Scientist: The target is the tellurite resistance protein TerB from Bacteroidota, possibly one domain of it: MFYEELYGELGKLFYYLAAVDGKVHPSEKESLIKLIHQNWEPIESSKDKFGSNQADIIDFSFEYEEEEGFEENEWESFESFYHANRSKFTPGLISNILKTSEAIAASYRKTNKKEQEVLDRMIKLFKS

The starting minibinder is: MRRRRRRERRLYREFRRLLASRSRNPRAAALLRFGEYFYRKYGPEPFARHLGIFRRFYRRFVR

Modelled complex:
């Protein structure tokens, strides 16, 4: 249950970051999904006691936000989830979330101000 | 209990049954778990309203 909720929330968070300056173009979406999948597929393989392709859950959540999206605050949703489950966020999990987020922001040649603000908010959140 | 809510819950159960029957496929299992996350977070009415998206995901990514 935690990991299913986590991966649902991560897809929302990663889309939020990718789209912070505007809509993600279709060609960029495919590359971003591959990046996310590559960063999270090895973790699923190493801990597959849950019997699921957890990277695929992130992919579906990202695709859903791109197609329809609830207009709710994705950051506040993730922030609430973190605080409710703080003890389950291991340093390894946090490191992989930050690594993936930095890679999404770097997919533009220069990380812009809005993307850096989201990254800074993530860093502050994980220290609390 | 509203008749519309009973229909919406039935649609969710049918979705779960279908994907569970194909859960040897890892993408079907993942779509099932995403659908369960969605239903738990937003409830039966938003799930039923967006069932077309879940069917599209099945055709595109599971098949």
């Amino acid at each position: 249950m935690f990991y299913e909720e986590l991966y649902g929330e991560l897809g929302k968070l990663f889309y939020y970051l990718a789209a912070v300056d505007g809509k993600v173009h279709p060609s960029e979406k495919e590359s971003l999904i591959k990046l996310i999948h590559q960063n999270w597929e090895p973790i699923e393989s190493s801990k597959d006691k849950f019997g699921s392709n957890q990277a695929d859950i992130i992919d579906f959540s990202f695709e859903y936000e791109e197609e329809e999206g609830f207009e709710e605050n994705e950051w506040e949703s993730f922030e609430s989830f973190y605080h409710a489950n703080r003890s389950k966020f291991t340093p390894g999990l946090i490191s992989n979330i930050l690594k993936t987020s930095e890679a999404i922001a770097a997919s533009y040649r220069k990380t812009n101000k809005k993307e850096q603000e989201v990254l800074d908010r993530m860093i502050k959140l994980f220290k609390s | 209990m509203r008749r519309r809510r009973r229909r919406e819950r039935r649609l969710y159960r049918e979705f779960r049954r279908l994907l569970a029957s194909r859960s040897r496929n890892p993408r079907a299992a993942a779509l099932l778990r995403f659908g369960e996350y969605f239903y738990r977070k937003y409830g039966p009415e938003p799930f039923a309203r967006h069932l077309g998206i879940f069917r599209r995901f099945y055709r595109r990514f599971v098949r």

Colleague: None of these binders has been made or tested; all structures and outcomes are computed.

Scientist: The first trial combines Ala30Tyr, Leu31Trp, Lys41Gln and Ile53Lys. The original residues touch the target's Asp56 and Phe60, Phe60, Glu9 and Ser77, and Tyr64 and Glu68, respectively. Would the binder be expected to lose grip?

Colleague: Yes, its predicted grip loosens greatly. No reliable pose emerges, so we cannot assign blame. The starting design remains the template, our best so far.

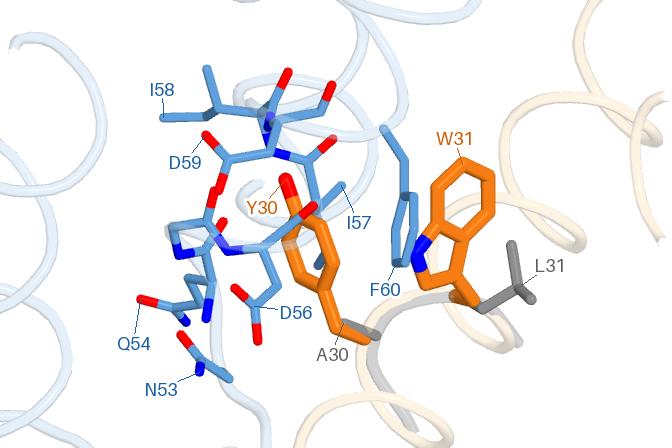
Ala30Tyr and Leu31Trp overlaid on the template's pose near the target's Asp56 and Phe60, with old side chains gray, new ones orange and target residues blue. Dashes in these pictures mark polar contacts in a single prediction; the description keeps to bonds found in a majority of the models.

Scientist: Take Phe38Met and Phe57Leu. Phe38 rests on the target's Tyr64 and Phe70, and Phe57 on its Phe60, Glu63 and Tyr64. Is predicted binding stronger or weaker?

Colleague: Weaker, as modelled. Met38 keeps only Tyr64, and Leu57 only Phe60. Reduced coverage of this aromatic patch may explain it, though either replacement could be responsible.

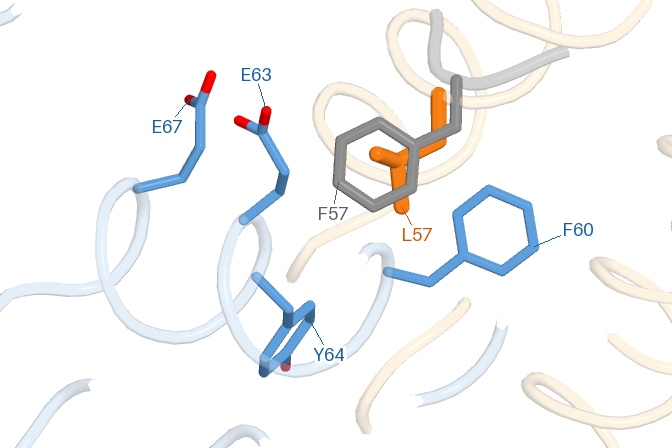
Phe57Leu beside the target's Phe60, Glu63 and Tyr64.

Scientist: Is it predicted to bind better with Arg27Gln, Leu31Gln, Glu36Val and Arg40Gln? Arg27 grazes the target's Asp56 and Phe60, Leu31 touches Phe60, Glu36 sits near the like-charged Glu4, and Arg40 contacts Met1 and Glu4.

Colleague: No, far worse by prediction, with no dependable placement. Losing nonpolar packing and a salt bridge may outweigh any relief from repulsion.

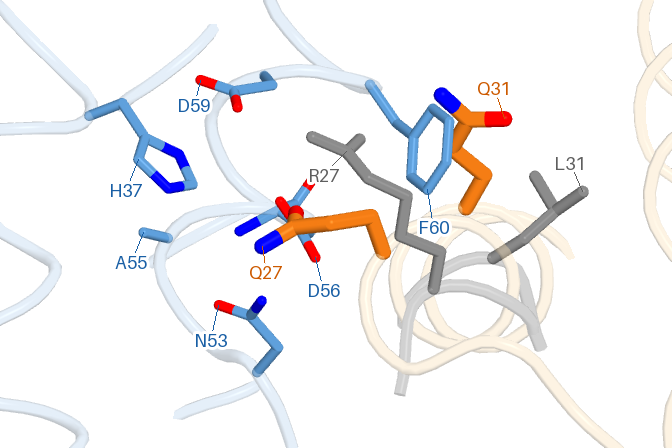
Arg27Gln and Leu31Gln overlaid on the template's pose near the target's Asp56 and Phe60.

Scientist: Try Arg27Met, Ala30Gly, Phe34Trp and Tyr42Phe. Arg27 and Ala30 face the target's Asp56 and Phe60, Phe34 covers Ile57, Phe60, Ser61 and Tyr64, and Tyr42 hydrogen-bonds to Lys12 and Glu72. Would its modelled grip slip?

Colleague: Yes, the computed loss is large, and the pose is uncertain. Glycine can destabilize helices and phenylalanine lacks tyrosine's hydroxyl, but neither effect is isolated.

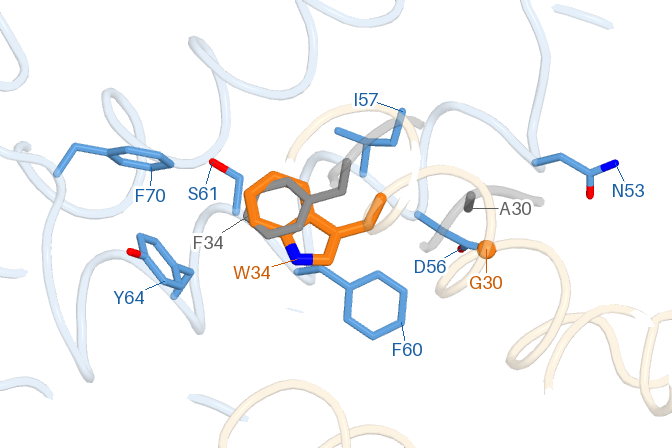
Phe34Trp and Ala30Gly near the target's Asp56, Ile57, Phe60 and Tyr64.

Scientist: What about Phe34Leu alone, at that same spot on the binder's second helix? Stronger or weaker, as computed?

Colleague: Predicted binding is weaker. Leucine retains the target's Phe60 and Ser61 but loses Ile57 and Tyr64, suggesting that spanning this surface takes a broad ring.

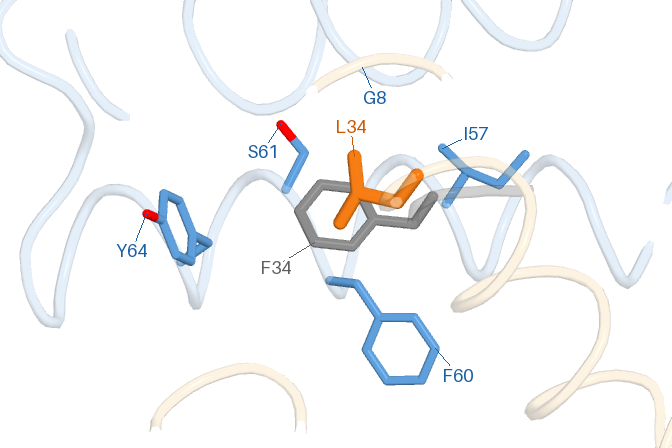
Phe34Leu among the target's Ile57, Phe60, Ser61 and Tyr64.

Scientist: Arg33 leans on the target's Ile57 and forms a salt bridge with its Glu4. Is computed binding better with Arg33Gly?

Colleague: Yes, better in the prediction, and this becomes the template. Glycine hardly reaches either residue, while the binder's Tyr37 gains packing against the target's Glu9. Perhaps removing bulk lets the helix settle, but the contacts don't fully explain the gain.

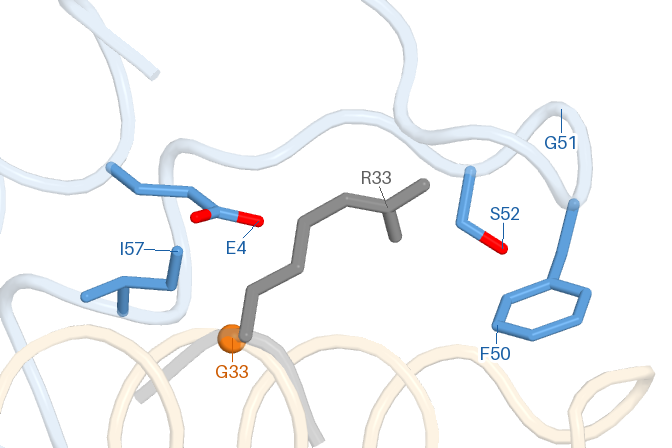
Arg33Gly near the target's Glu4 and Ile57.

Scientist: Consider Ala30Tyr with Lys41His. Ala30 nestles against the target's Asp56 and Phe60, while Lys41 pairs with Glu9 and Glu72 and hydrogen-bonds to Ser77. Is the binder predicted to lose grip?

Colleague: Yes, its modelled grip loosens sharply, leaving no trustworthy pose. Tyrosine may crowd the alanine's space, or the shorter, mostly neutral histidine may fail to sustain lysine's salt bridges.

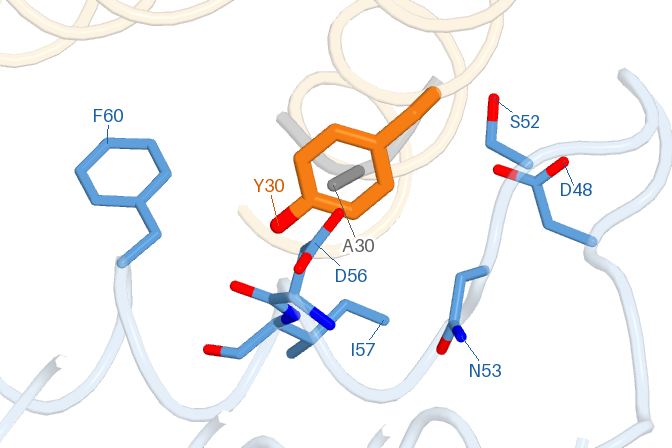
Ala30Tyr near the target's Asp56, Ile57 and Phe60.

Scientist: Leu31 packs only against the target's Phe60. With Leu31Asp, is expected binding stronger or weaker?

Colleague: Much weaker, as computed, with no settled pose. A negative charge probably suits neither that nonpolar ring nor its acidic surroundings.

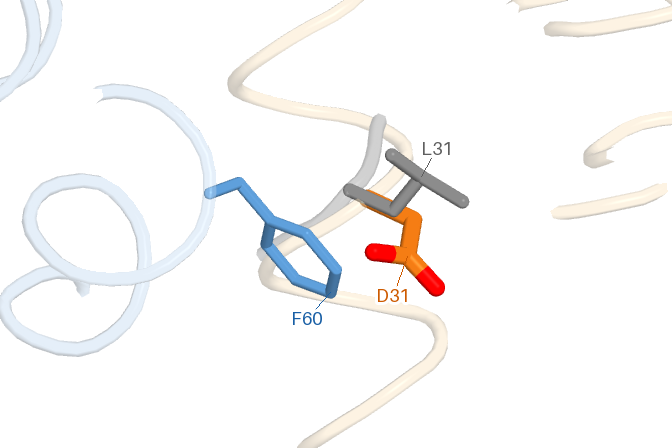
Leu31Asp overlaid on the template's pose beside the target's Phe60.

Scientist: Tyr37 lies along the target's Glu5, Gly8 and Glu9, hydrogen-bonding to Glu9 and Lys12. Is the Tyr37Met variant expected to bind better?

Colleague: No, it is predicted to bind worse. Methionine only brushes the target's Glu4, Glu5 and Gly8. Tyrosine seems suited here because its ring can lie over the glycine while its hydroxyl reaches polar neighbours.

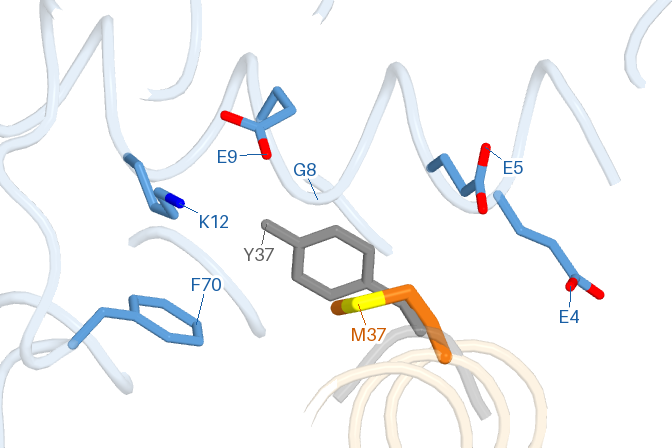
Tyr37Met near the target's Glu5, Gly8, Glu9 and Lys12.

Scientist: Take Leu31Ala, Tyr42Arg, His50Val and Phe57Leu. Leu31 and Phe57 share the target's Phe60, Tyr42 bonds to Lys12 and Glu72, and His50 touches Glu68. Would the computed grip loosen?

Colleague: Yes, greatly, in the prediction. Without a reliable pose, thinner packing on the target's Phe60 and repulsion from its Lys12 are only possibilities.

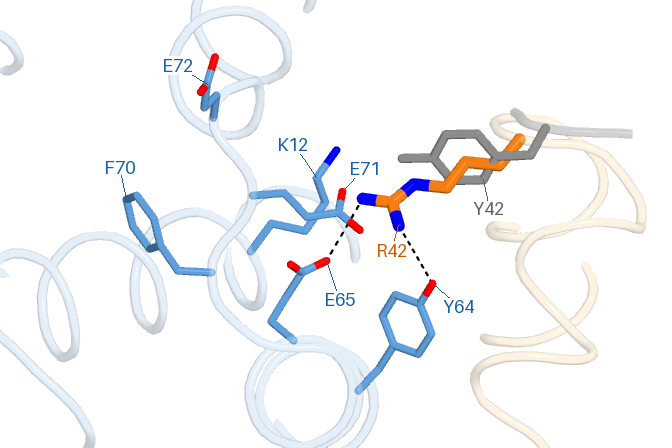
Tyr42Arg near the target's Lys12, Phe70 and Glu72.

Scientist: And Tyr37Gln with Tyr42Ile? Both tyrosines hydrogen-bond to the target's Lys12, with Tyr37 also reaching Glu9 and Tyr42 reaching Glu72. Is predicted binding stronger or weaker?

Colleague: Far weaker, as modelled, and the placement is unresolved. Losing both rings and their hydroxyls plausibly unfastens this end of the helix.

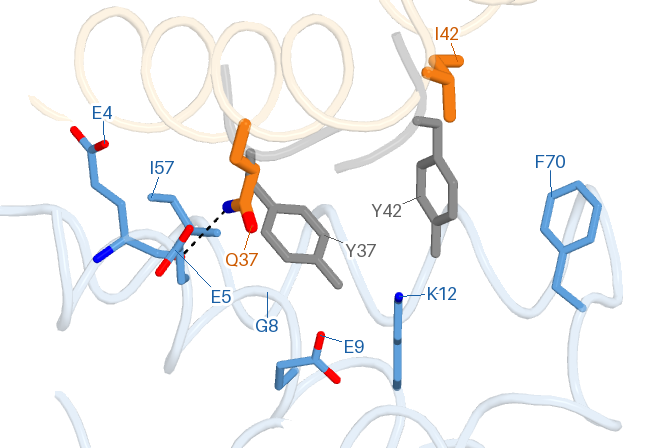
Tyr37Gln and Tyr42Ile near the target's Gly8, Glu9, Lys12 and Phe70.

Scientist: Is it predicted to bind better with Phe34Trp and Pro46Arg? Phe34 spans the target's Ile57, Phe60, Ser61, Tyr64 and Phe70, while Pro46, in the binder's third helix, has no lasting contact.

Colleague: Yes, computed binding improves, and both enter the template. Trp34 keeps those contacts except Phe70. Arg46 packs against the target's Phe70 and forms a salt bridge with Glu71. That added charge pairing may help, though the replacements aren't separated here.

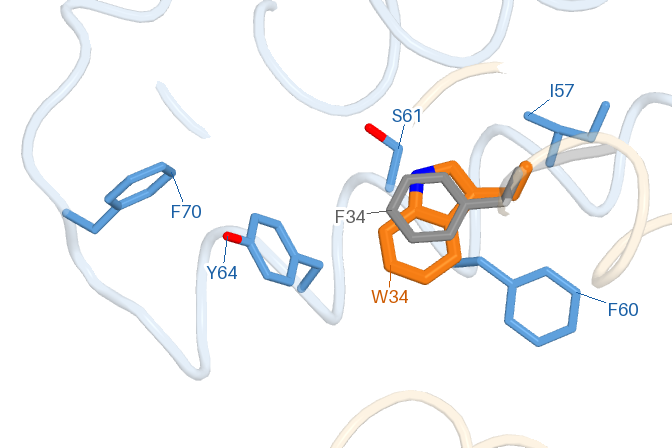
Phe34Trp among the target's Ile57, Phe60, Ser61 and Tyr64.

Scientist: Lys41 has a salt bridge to the target's Glu9 and a hydrogen bond to its Ser77. Would the Lys41Leu variant be expected to lose grip?

Colleague: Yes, the predicted loss is large, with no convincing pose. Leucine can make neither bond. The glutamine and histidine variants are also consistent with a need for a long, positive side chain.

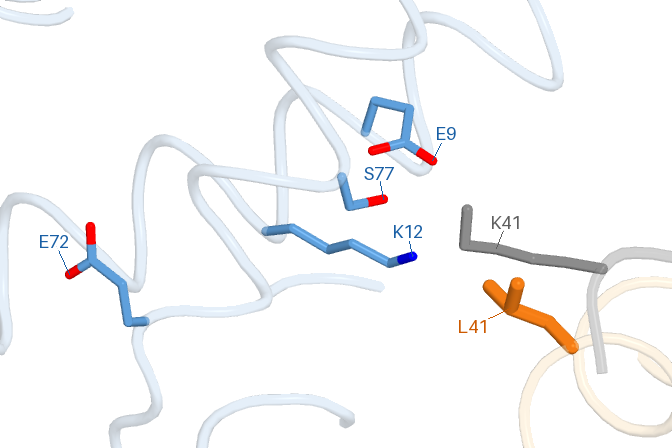
Lys41Leu near the target's Glu9, Glu72 and Ser77.

Scientist: Try Arg27Lys, Leu31Ala, Tyr37Lys and Phe61Arg. Arg27 skims the target's Asp56 and Phe60, Leu31 and Phe61 press on Phe60, and Tyr37 covers Glu5, Gly8 and Glu9. Stronger or weaker, as modelled?

Colleague: Much weaker by prediction, with no clear docking position. Extra positive charge apparently cannot make up for the lost packing, even on this acidic target.

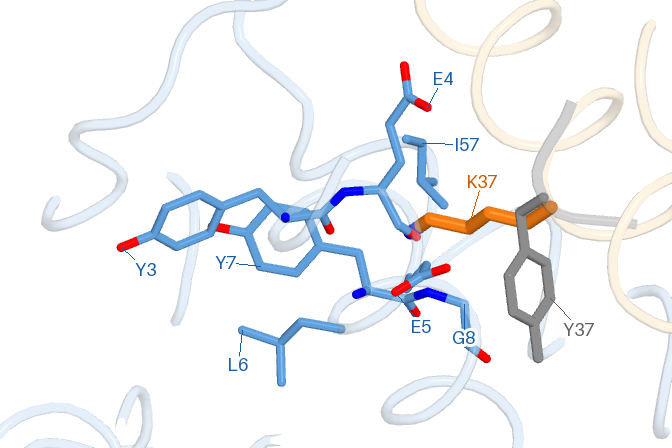
Tyr37Lys overlaid on the template's pose near the target's Glu4, Glu5 and Gly8.

Scientist: Is predicted binding better with His50Val, Phe57Lys, Arg60Asn and Phe61Asp? His50 hydrogen-bonds to the target's Tyr64 and Glu68, Arg60 pairs with Glu63, and both phenylalanines touch Phe60.

Colleague: No, modelled binding is far worse, and no pose is dependable. Together these probably strip the third helix of both nonpolar packing and polar anchors.

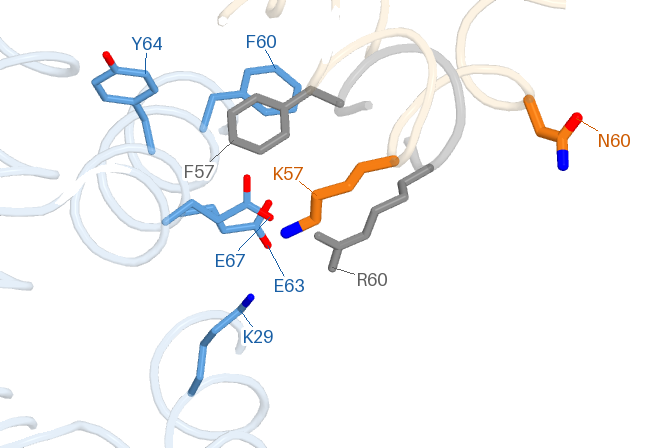
Phe57Lys and Arg60Asn near the target's Phe60, Glu63 and Tyr64.

Scientist: Consider Ala29Arg and Trp34Phe. Ala29 touches the target's Phe50, and Trp34 covers its Ile57, Phe60, Ser61 and Tyr64. Would the modelled binder lose grip?

Colleague: No, its predicted grip tightens, and both are carried forward. Arg29 keeps Phe50 and adds a salt bridge to Asp48 and a hydrogen bond to Ser52, all in a target loop. Phe34 matches tryptophan's contacts, so arginine is the likelier contributor, although it isn't tried alone.

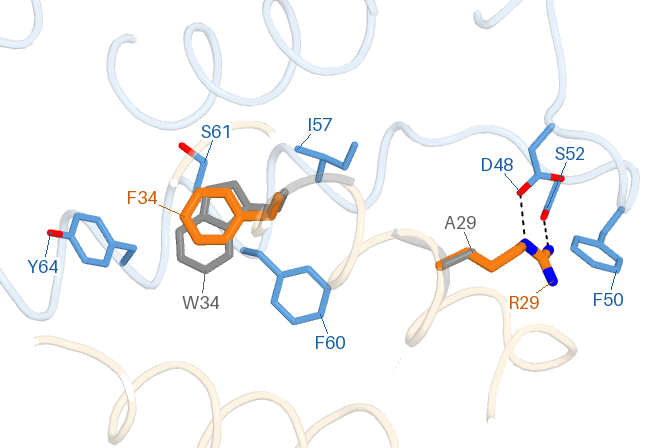
Trp34Phe and Ala29Arg near the target's Asp48, Phe50, Ser52 and Phe60.

Scientist: Take Pro26Lys, Arg27Lys, Phe57Met and Phe61Tyr. Pro26 grazes the target's Ser52, Arg27 grazes Asp56 and Phe60, Phe57 covers Phe60, Glu63 and Tyr64, and Phe61 touches Phe60. Is expected binding stronger or weaker?

Colleague: Stronger, as computed, so all four join the template. Lys26 and Lys27 form salt bridges with the target's Glu41 and Asp56, respectively. Met57 preserves the contacts that leucine partly lost, and Tyr61 keeps Phe60 while hydrogen-bonding to Glu63. Adding polar bonds while retaining packing probably helps, but the credit can't be divided.

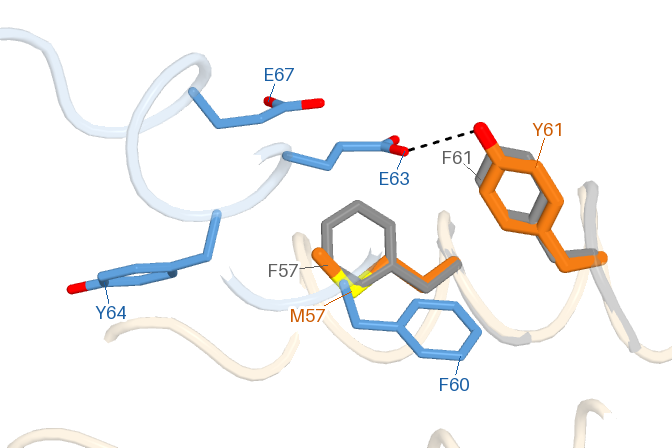
Phe57Met and Phe61Tyr beside the target's Phe60, Glu63 and Tyr64.

Scientist: Which design is best overall?

Colleague: That one, with a confidently modelled interface and far better predicted binding than the start. It carries Pro26Lys, Arg27Lys, Ala29Arg, Arg33Gly, Pro46Arg, Phe57Met and Phe61Tyr: MRRRRRRERRLYREFRRLLASRSRNKKARALLGFGEYFYRKYGPERFARHLGIFRRMYRRYVR

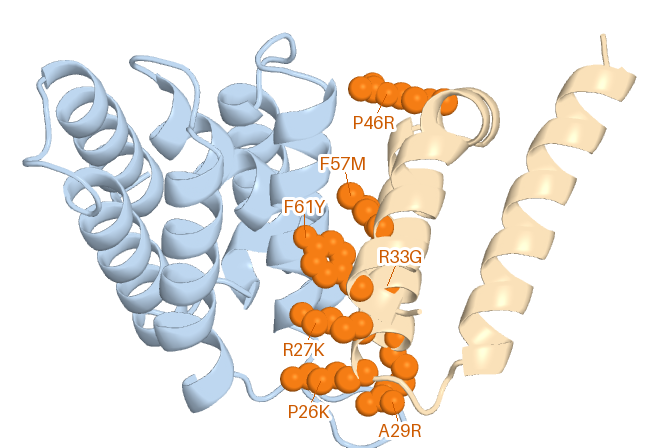
The final complex, with the target pale blue, the binder pale orange and side chains that differ from the start as orange spheres.

Scientist: So what does this target want from a binder?

Colleague: The predictions favor nonpolar coverage of its Phe60 and Tyr64, ringed by partners for its acidic residues. On the binder, that means leucine at 31, an aromatic ring at 34, and side chains with enough reach at 38, 57 and 61. Tyr37 and Lys41 hold the region around the target's Glu9, and glycine beats arginine at binder position 33.

At the rim, the favored design has positive residues at binder positions 26, 27, 29 and 46, facing the target's Glu41, Asp56, Asp48 and, in the final pose, Glu72. Their support comes only from combined replacements, as does the case for keeping Ala30 and Tyr42.

The predictions argue against an acid at binder position 31, giving up the rings at 34 or 37, removing the charge at 41, and trading central packing for extra charge.